Designing a minibinder against a bacterial VOC family protein

The target was a bacterial protein of the VOC (vicinal oxygen chelate) family, and the sequence used may represent one domain of it.

Target sequence: MVKPKRVGHVVLNVSNVEESTRFYTEVLGFEVSSKRDIGTFLTCGKIHHDLALFQAPEDATPVSRGQIGLNHVAVQVPDIDMLKETYRRLNEFNVSIEGLTDHGMTSSIYFTDPDGIRIEYFCNTTETAEEGLAIMRSPERTNKPLVLEEAAV

The starting design was a helical minibinder of 70 residues: MTREEVIERLAAARDRKEASRRVREILAEIEAAGSPSAAEDLEEASRLYHRLVFRGGLSENREEFRRLAN

Computed backbone of the complex, before any changes:
């Protein structure tokens, strides 16, 4: 029986690897682990890579809303304080924020990267994974608007 | 506001601070106009700003930004 451990990494086709590398490092806090001819490999700082940015062909078409494929990539931050810092950084760089959502077991910020790829930054808001799973399974779970205060300047 | 108008306003910026100020004004104008396409227009303006900041040389390379944006 095949038993996967987790999703290991995501690879994105991007229109300009240098632009996206700067966006993901300067705005989103990834670190470069390797630069190669095919693209840039990025890490959250623990493993060889969590994300990679590969150069798309010149005639590649951008993603669009409703396109069959990847809906979004979610990146976890450790807690609400780091999510607030994320919000401050996104505003500092004039990123258009799609939405701020309280999912019940997570707090989430949605936006797009330089190529329109949908990104979620989130943190867990429950004390345990079991509590979060119970909320996810509840028929009463709803999305609510999330209110964030920017981190102090 | 057209994509061309956004590009020309951003191309006038001489540094990242001015580019940030200009895009914030542009974003505010898009929001205030209340167009049915406002969400898409906000995303496009933001992405043009990032293209200016992260692809081309800012302030010294306005012609390069125009080329990269088009």
């Amino acid at each position: 029986m095949v038993k996967p451990k987790r999703v290991g990494h995501v690879v994105l086709n991007v229109s300009n690897v240098e632009e996206s590398t700067r966006f993901y490092t300067e705005v989103l806090g990834f670190e470069v682990s390797s630069k190669r001819d095919i693209g840039t490999f990025l890490t959250c700082g623990k493993i060889h890579h969590d994300l990679a940015l590969f150069q798309a062909p010149e005639d590649a078409t951008p993603v669009s809303r409703g396109q069959i494929g990847l809906n979004h990539v979610a990146v976890q931050v450790p807690d609400i304080d780091m999510l607030k810092e994320t919000y401050r950084r996104l505003n500092e760089f004039n990123v258009s924020i799609e939405g701020l959502t309280d999912h019940g077991m997570t707090s989430s910020i949605y936006f797009t990267d330089p190529d329109g790829i949908r990104i979620e930054y989130f943190c867990n808001t429950t004390e345990t994974a079991e509590e979060g799973l119970a909320i996810m399974r509840s028929p009463e779970r709803t999305n609510k608007p999330l209110v964030l205060e920017e981190a102090a300047v | 506001m057209t994509r061309e108008e956004v590009i020309e306003r951003l191309a006038a910026a001489r540094d990242r601070k001015e580019a940030s100020r200009r895009v914030r004004e542009i974003l505010a104008e898009i929001e205030a106009a209340g167009s049915p396409s406002a969400a898409e227009d906000l995303e496009e303006a933001s992405r043009l700003y990032h293209r200016l900041v992260f692809r081309g040389g800012l302030s010294e390379n306005r012609e390069e930004f125009r080329r990269l944006a088009n």

The site on the target included a helix carrying Glu19, Arg22 and Phe23, a helix end and loop running from Glu92 to Ser96, and a loop around Pro114. The binder faced it with its second and third helices and the loop that follows them. All structures and outcomes described here were computed, and none was measured in an experiment. Each variant was made from the running best, initially the starting design, and compared with it.

The first variant, Phe54→Tyr, was a far poorer predicted binder. Phe54, in the binder's loop, had rested against the target's Glu19, Arg22, Phe23, Val27 and Phe93, and its backbone had hydrogen bonded to Arg22. With tyrosine, the complex could not be modelled reliably. The added hydroxyl may have lacked room or a polar partner among the target's nonpolar side chains.

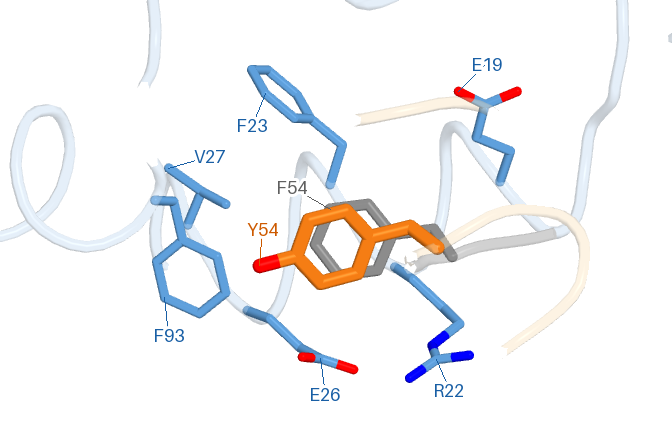
Phe54→Tyr near the target's Arg22, Phe23, Val27 and Phe93, with the old side chain gray, the new one orange and target residues blue. Dashes in these pictures mark polar contacts in a single prediction; the text follows the consensus of the predictions, so the two can differ.

With Arg51→Ser, predicted affinity decreased sharply. Arg51, on the binder's third helix, had only grazed the target's Glu19, yet the variant had no dependable binding mode. So faint a contact does not explain the loss, although a positive charge near that glutamate may have mattered.

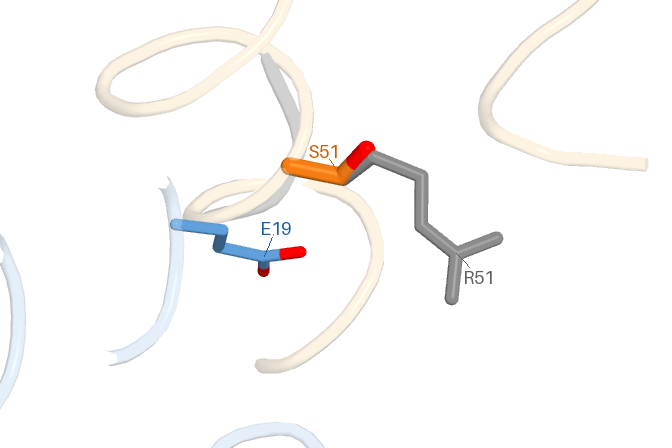
Arg51→Ser beside the target's Glu19.

Phe54→Asn ranked far worse, and its placement on the target was uncertain. Asparagine is short and polar, so it probably could not reproduce the binder ring's contact with the target's Phe23, Val27 and Phe93. Burying an amide also costs hydrogen bonds to water.

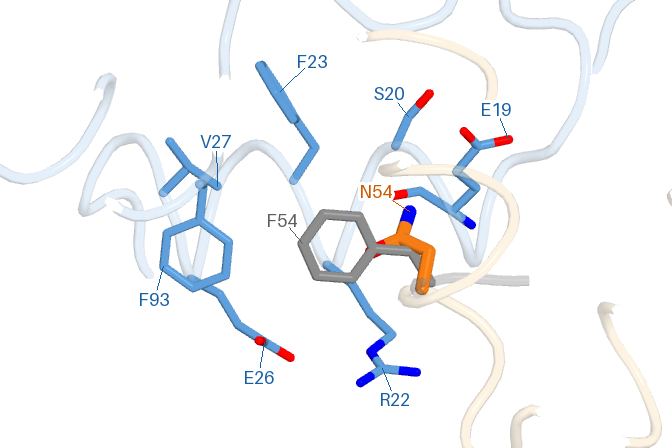
Phe54→Asn with the target's Glu19, Arg22, Phe23, Val27 and Phe93.

The combination of Arg24→Leu, Arg51→Glu and Arg55→Leu was predicted to bind far worse, with no trustworthy arrangement of the two chains. Arg24, on the binder's second helix, had hydrogen bonded to the target's Asn94. Arg55, in the binder's loop, had formed a salt bridge with the target's Glu19 and a hydrogen bond to Ser15. Leucine side chains can do neither, and Glu51 could have brought a like charge near Glu19. Any of these might have contributed.

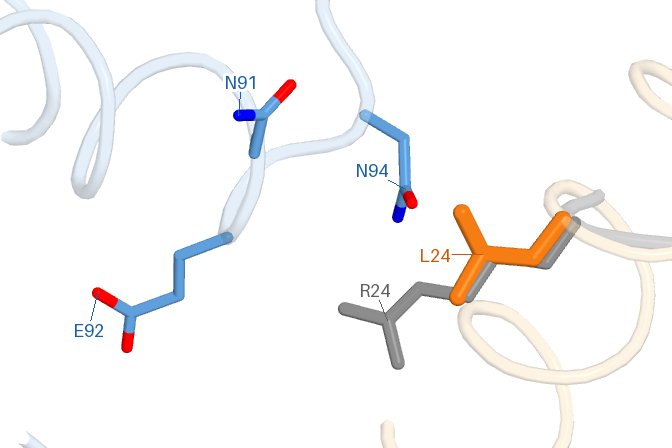
Arg24→Leu near the target's Asn91, Glu92 and Asn94.

Together, Ser20→Ile, Leu42→Arg and His50→Tyr were predicted to destabilize the complex greatly. The binder's Ser20 had hydrogen bonded to the target's Asn94, and Leu42 had brushed Ser96. The binder's His50 had lain against the target's Phe23 and Val95 while bonding to the backbone of Phe93. Each new side chain was larger, so crowding was plausible, but no reliable structure emerged and the effects could not be separated.

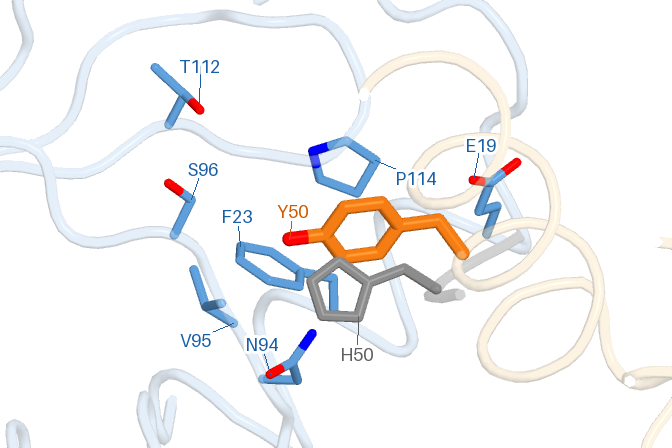
His50→Tyr among the target's Phe23, Asn94, Val95 and Pro114.

Leu42→His gave a better predicted binder. Leucine, on the binder's third helix, had made only marginal contact with the target's Ser96, whereas histidine settled against that serine and hydrogen bonded to it. A compact ring with polar nitrogens suits a hydroxyl-bearing neighbour, which probably accounted for the gain.

This variant became the running best. Its model also showed hydrogen bonds from the binder's Arg24 to the backbone of the target's Glu92, from Arg47 to the target's Thr112, and from the backbone of Arg51 to the target's Glu19.

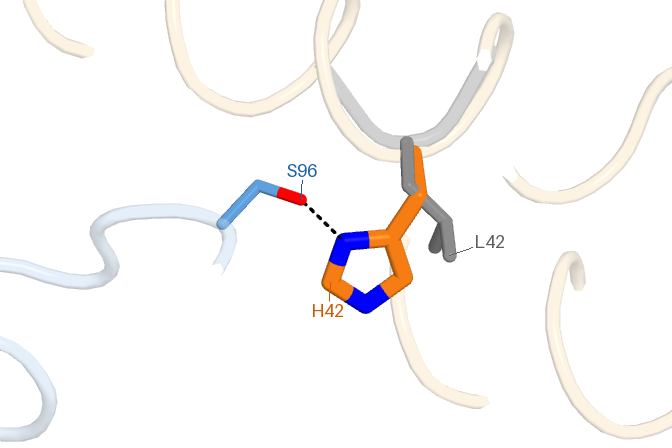
Leu42→His beside the target's Ser96.

His42→Tyr ranked far worse. The binder's histidine had both touched and bonded to the target's Ser96, while the tyrosine variant could not be placed with confidence. Tyrosine can also hydrogen bond, but its hydroxyl lies farther out on a larger ring, which may have been a poor geometric match. His42 was kept.

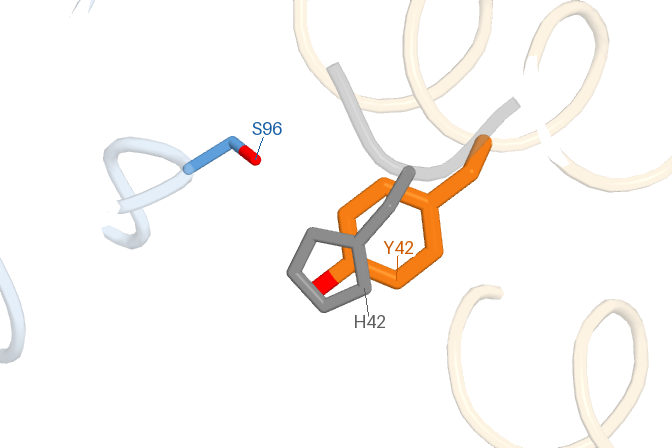
His42→Tyr beside the target's Ser96.

Predicted affinity decreased steeply with Ser46→Leu, and no convincing complex was obtained. Ser46, on the binder's third helix, had sat against the target's Ser96 and hydrogen bonded to the backbone of Asn94 and Ser96. A side chain that bonds to the opposing backbone must lie very close to it. Leucine lacks the hydroxyl and was probably too bulky for the gap.

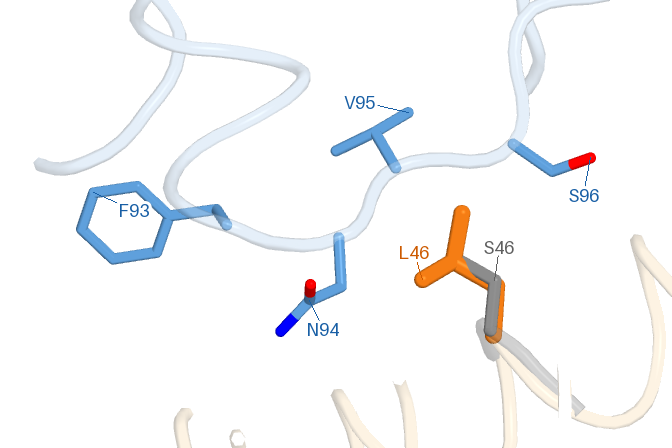
Ser46→Leu next to the target's Phe93, Asn94, Val95 and Ser96.

The variant carrying Leu27→Tyr, His50→Asn and Arg51→His was a much poorer predicted binder. Tyr27, on the binder's second helix, hydrogen bonded to the backbone of the target's Asn94, a residue that leucine had hardly reached. The binder's His51 bonded to the target's Glu19 and touched Pro114, and Arg47 gained contact with the target's Gly116. The binder's Asn50 kept the bond to the backbone of the target's Phe93 but lost histidine's contact with Phe23 and Val95.

Elsewhere, the binder's Arg16 lost its salt bridge with the target's Glu26, Arg24 its bond to Glu92, and Arg55 its contact with Asn16. The gains apparently did not repay the losses, though no single replacement could be blamed.

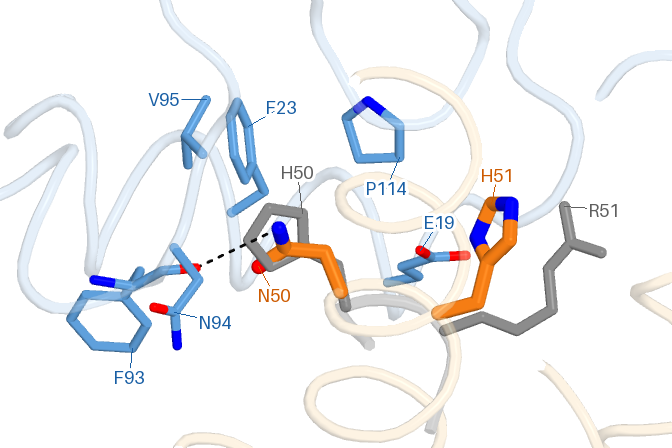
His50→Asn and Arg51→His with the target's Glu19, Phe23, Phe93, Val95 and Pro114.

Phe54→Ile was predicted to bind far worse, and its binding mode was unresolved. Isoleucine is nonpolar, but it branches close to the backbone and reaches less far than phenylalanine. It may have failed to fill the space beside the target's Phe23 and Phe93, suggesting that shape mattered as well as hydrophobicity.

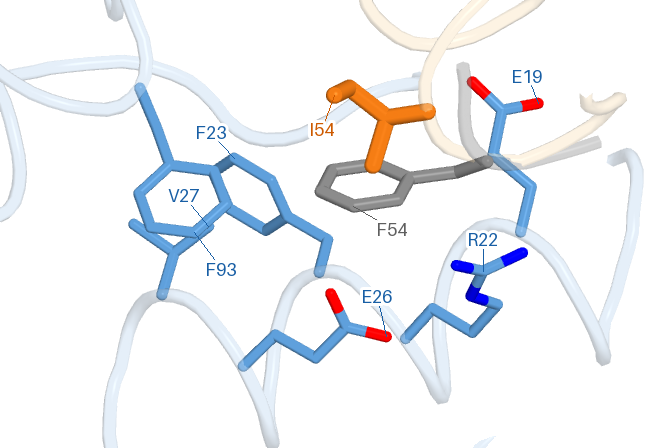
Phe54→Ile with the target's Glu19, Arg22, Phe23, Val27 and Phe93.

Arg16→Pro left predicted affinity about the same. Arg16, on the binder's second helix, had formed a salt bridge with the target's Glu26 but also lay near the positively charged Arg22. Proline made no lasting contact with the target. Attraction and repulsion may have roughly cancelled, leaving little to lose. The running best did not change.

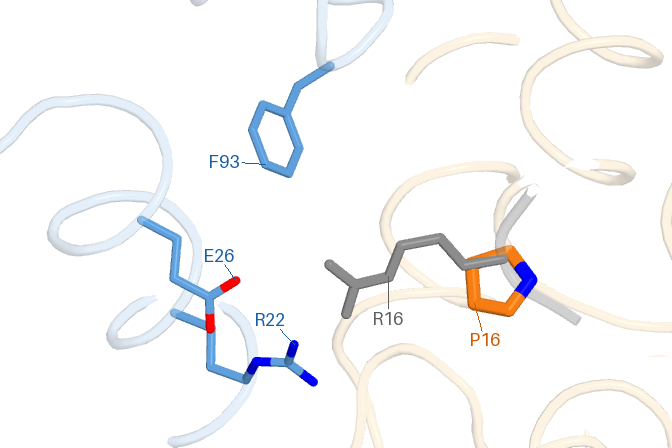
Arg16→Pro near the target's Arg22, Glu26 and Phe93.

Arg24→Thr was predicted to destabilize the complex severely, leaving no dependable structure. The binder's arginine had hydrogen bonded to the target's Asn94 and to the backbone of Glu92. Threonine is polar too, but was probably too short to reach them.

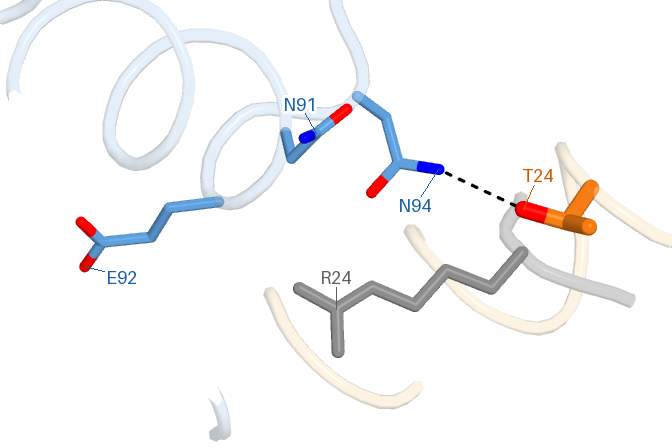
Arg24→Thr near the target's Asn91, Glu92 and Asn94.

Combining Leu27→Met, Arg47→Tyr and Arg51→Trp produced a design that ranked far worse and could not be positioned reliably. The binder's Leu27 had only skimmed the target's Asn94, but Arg47 had bonded to Thr112 and leaned on Pro114, and the backbone of Arg51 had bonded to Glu19. Exchanging flexible, charged side chains for bulky rings may have disturbed this side of the interface, although the individual effects remained unknown.

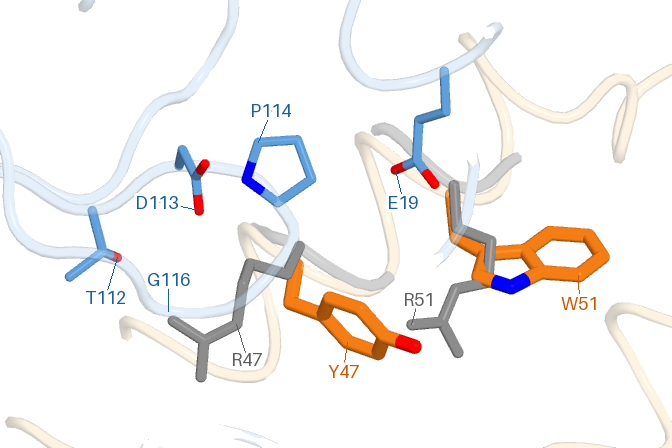
Arg47→Tyr and Arg51→Trp with the target's Glu19, Thr112, Pro114 and Gly116.

With Arg16→Trp, Val53→Tyr and Phe54→Gln, predicted affinity decreased greatly, and the model of the complex was unreliable. The binder's Arg16 and Val53 had both been near the target's Arg22, where large rings might have been hard to accommodate. Glutamine also put a polar amide where the binder's Phe54 had met the target's Phe23 and Phe93. That fitted the earlier result with asparagine, but this variant did not isolate the cause.

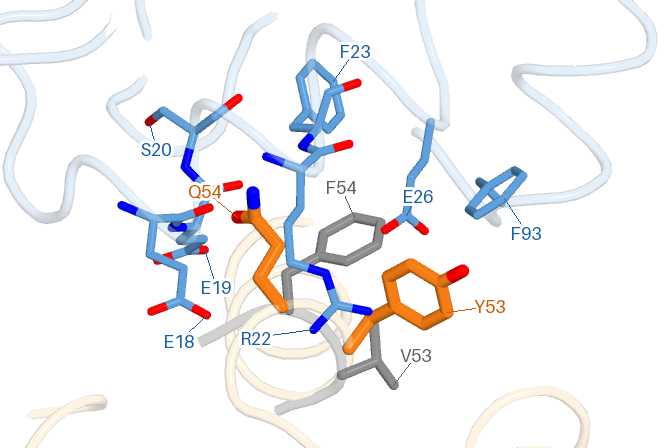
Phe54→Gln and Val53→Tyr with the target's Glu19, Arg22, Phe23 and Phe93.

The set Arg16→Gln, Glu43→Ala and Phe54→Met was predicted to bind better. The binder's Gln16 made no persistent contact, giving up both the salt bridge with the target's Glu26 and the repulsion from Arg22. Glu43, on the binder's third helix, had touched the target's Ser96 and lain near the like charge of Glu98; alanine removed that charge and only grazed Ser96. The binder's Met54 kept contact with the target's Glu19, Arg22, Phe23 and Phe93, though it lost Val27 and the backbone bond to Arg22. The binder's Arg47 also gained contact with the target's Gly116.

Methionine is long, nonpolar and flexible, so it may have fitted where tyrosine, asparagine and isoleucine had not. Relief of charge repulsion may also have helped, and the credit could not be divided. All three replacements were carried forward in the new running best.

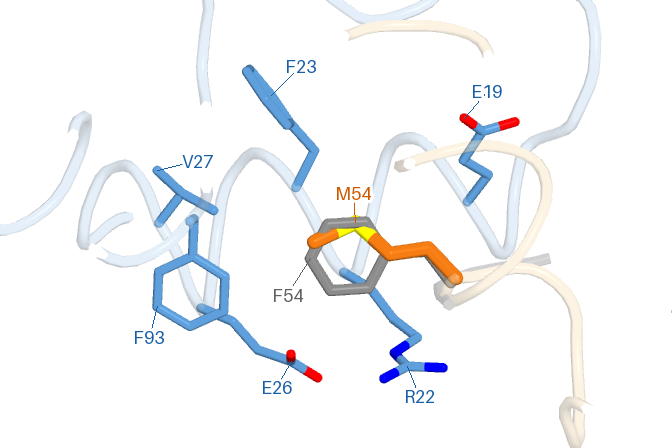
Phe54→Met with the target's Glu19, Arg22, Phe23, Val27 and Phe93.

Arg55→Leu, made on its own, gave a far poorer predicted binder with no well-defined position on the target. The binder's arginine had lain along the target's Asn16 and Glu19, bonding to Ser15 and pairing its charge with Glu19. Leucine offered neither charge nor a hydrogen bond donor, which this polar patch probably required.

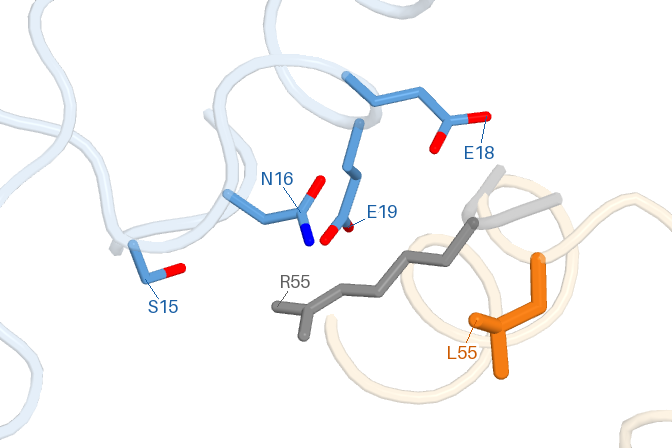
Arg55→Leu with the target's Ser15, Asn16, Glu18 and Glu19.

Arg24→Met ranked much worse and yielded no credible complex. Methionine retains much of arginine's length but cannot donate hydrogen bonds to the target's Asn94 or the backbone of Glu92. Taken with the threonine result, this suggested that binder position 24 needed both reach and a polar tip.

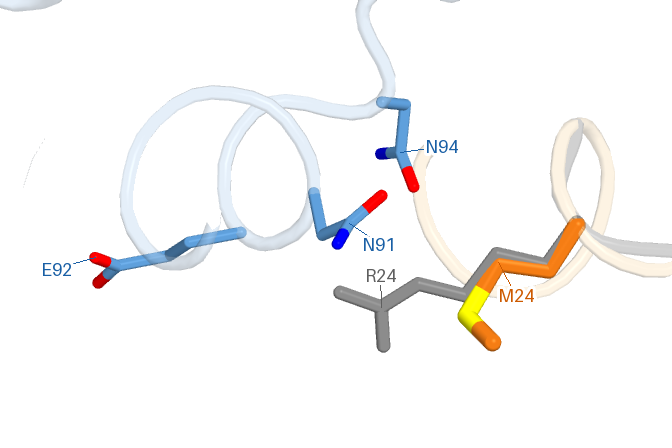
Arg24→Met near the target's Asn91, Glu92 and Asn94.

Ser20→Tyr was predicted to bind far worse, and the arrangement of the chains was left in doubt. The small serine on the binder's second helix had hydrogen bonded to the target's Asn94. Tyrosine carries its hydroxyl at the end of a large ring, so it probably overshot that partner or crowded the surrounding residues.

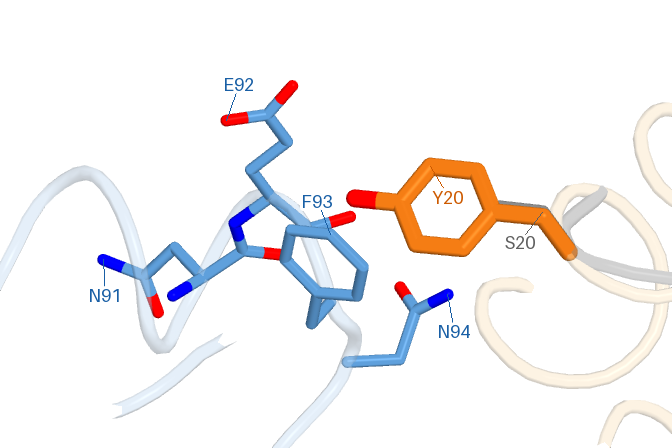
Ser20→Tyr with the target's Asn91, Glu92, Phe93 and Asn94.

Glu40→Tyr, His50→Tyr and Met54→Ala together were predicted to destabilize the complex substantially. Position 40, on the binder's third helix, had no stable target contact before or after. The binder's Tyr50 touched the target's Phe23 and Pro114 and bonded to the backbone of Phe23, in place of histidine's contacts with Phe93 and Val95. The binder's Ala54 made a backbone hydrogen bond to the target's Arg22 but lost methionine's side-chain contacts.

The binder's Arg51 gained a salt bridge with the target's Asp115, while Arg24 lost its bond to Glu92 and Val53 its backbone bond to Arg22. An underfilled nonpolar patch and a shifted interface were plausible causes, but neither was tested alone.

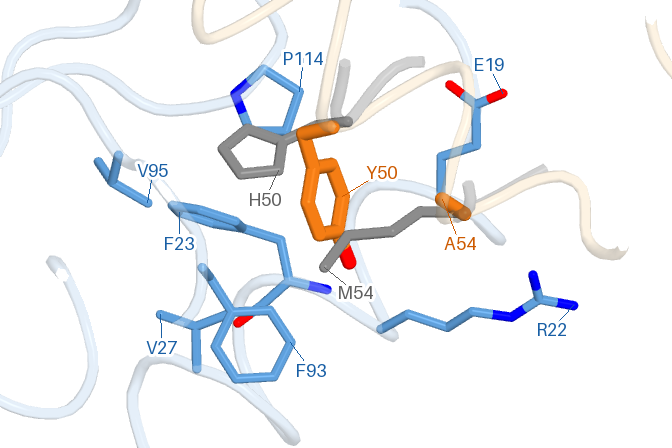
His50→Tyr and Met54→Ala with the target's Arg22, Phe23, Phe93, Val95 and Pro114.

The best design overall carried Arg16→Gln, Leu42→His, Glu43→Ala and Phe54→Met. It was a far better predicted binder than the starting design, and its interface was modelled with confidence.

Final sequence: MTREEVIERLAAARDQKEASRRVREILAEIEAAGSPSAAEDHAEASRLYHRLVMRGGLSENREEFRRLAN

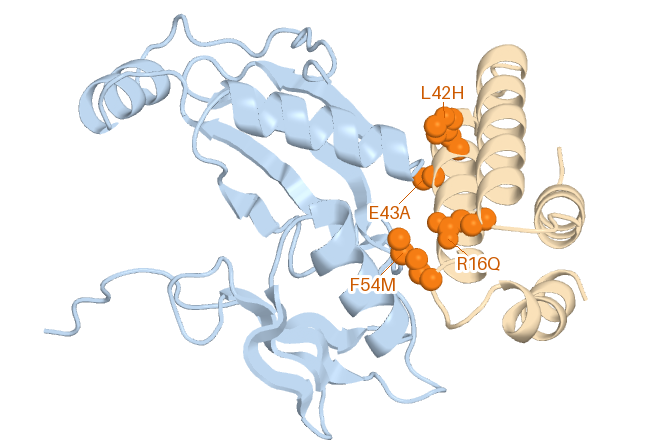
The whole final complex, with the target pale blue, the binder pale orange and the side chains that differ from the start as orange spheres.

Along the target's Glu92 to Ser96 stretch, the predictions favored closely fitted hydrogen bonding groups on the binder: small serines at 20 and 46, a long arginine at 24 and histidine at 42. Val23 and Tyr49 of the binder added contact with the target's Asn94. Histidine at binder position 50 bonded to the backbone of the target's Phe93 and rested on Val95, although its alternatives were tried only in combinations.

Against the target's Phe23 and Phe93, the predictions favored a long, nonpolar side chain at binder position 54, either methionine or phenylalanine. Near the target's Glu19 they favored arginines at binder positions 55 and 51, and the best design also kept Arg47 against the target's Thr112 and Pro114. Charge at binder positions 16 and 43 appeared dispensable. The changes to avoid, on these predictions, were bulky side chains at 20 and 46, tyrosine at 42, polar or β-branched residues at 54, and loss of the arginines at 24, 51 and 55.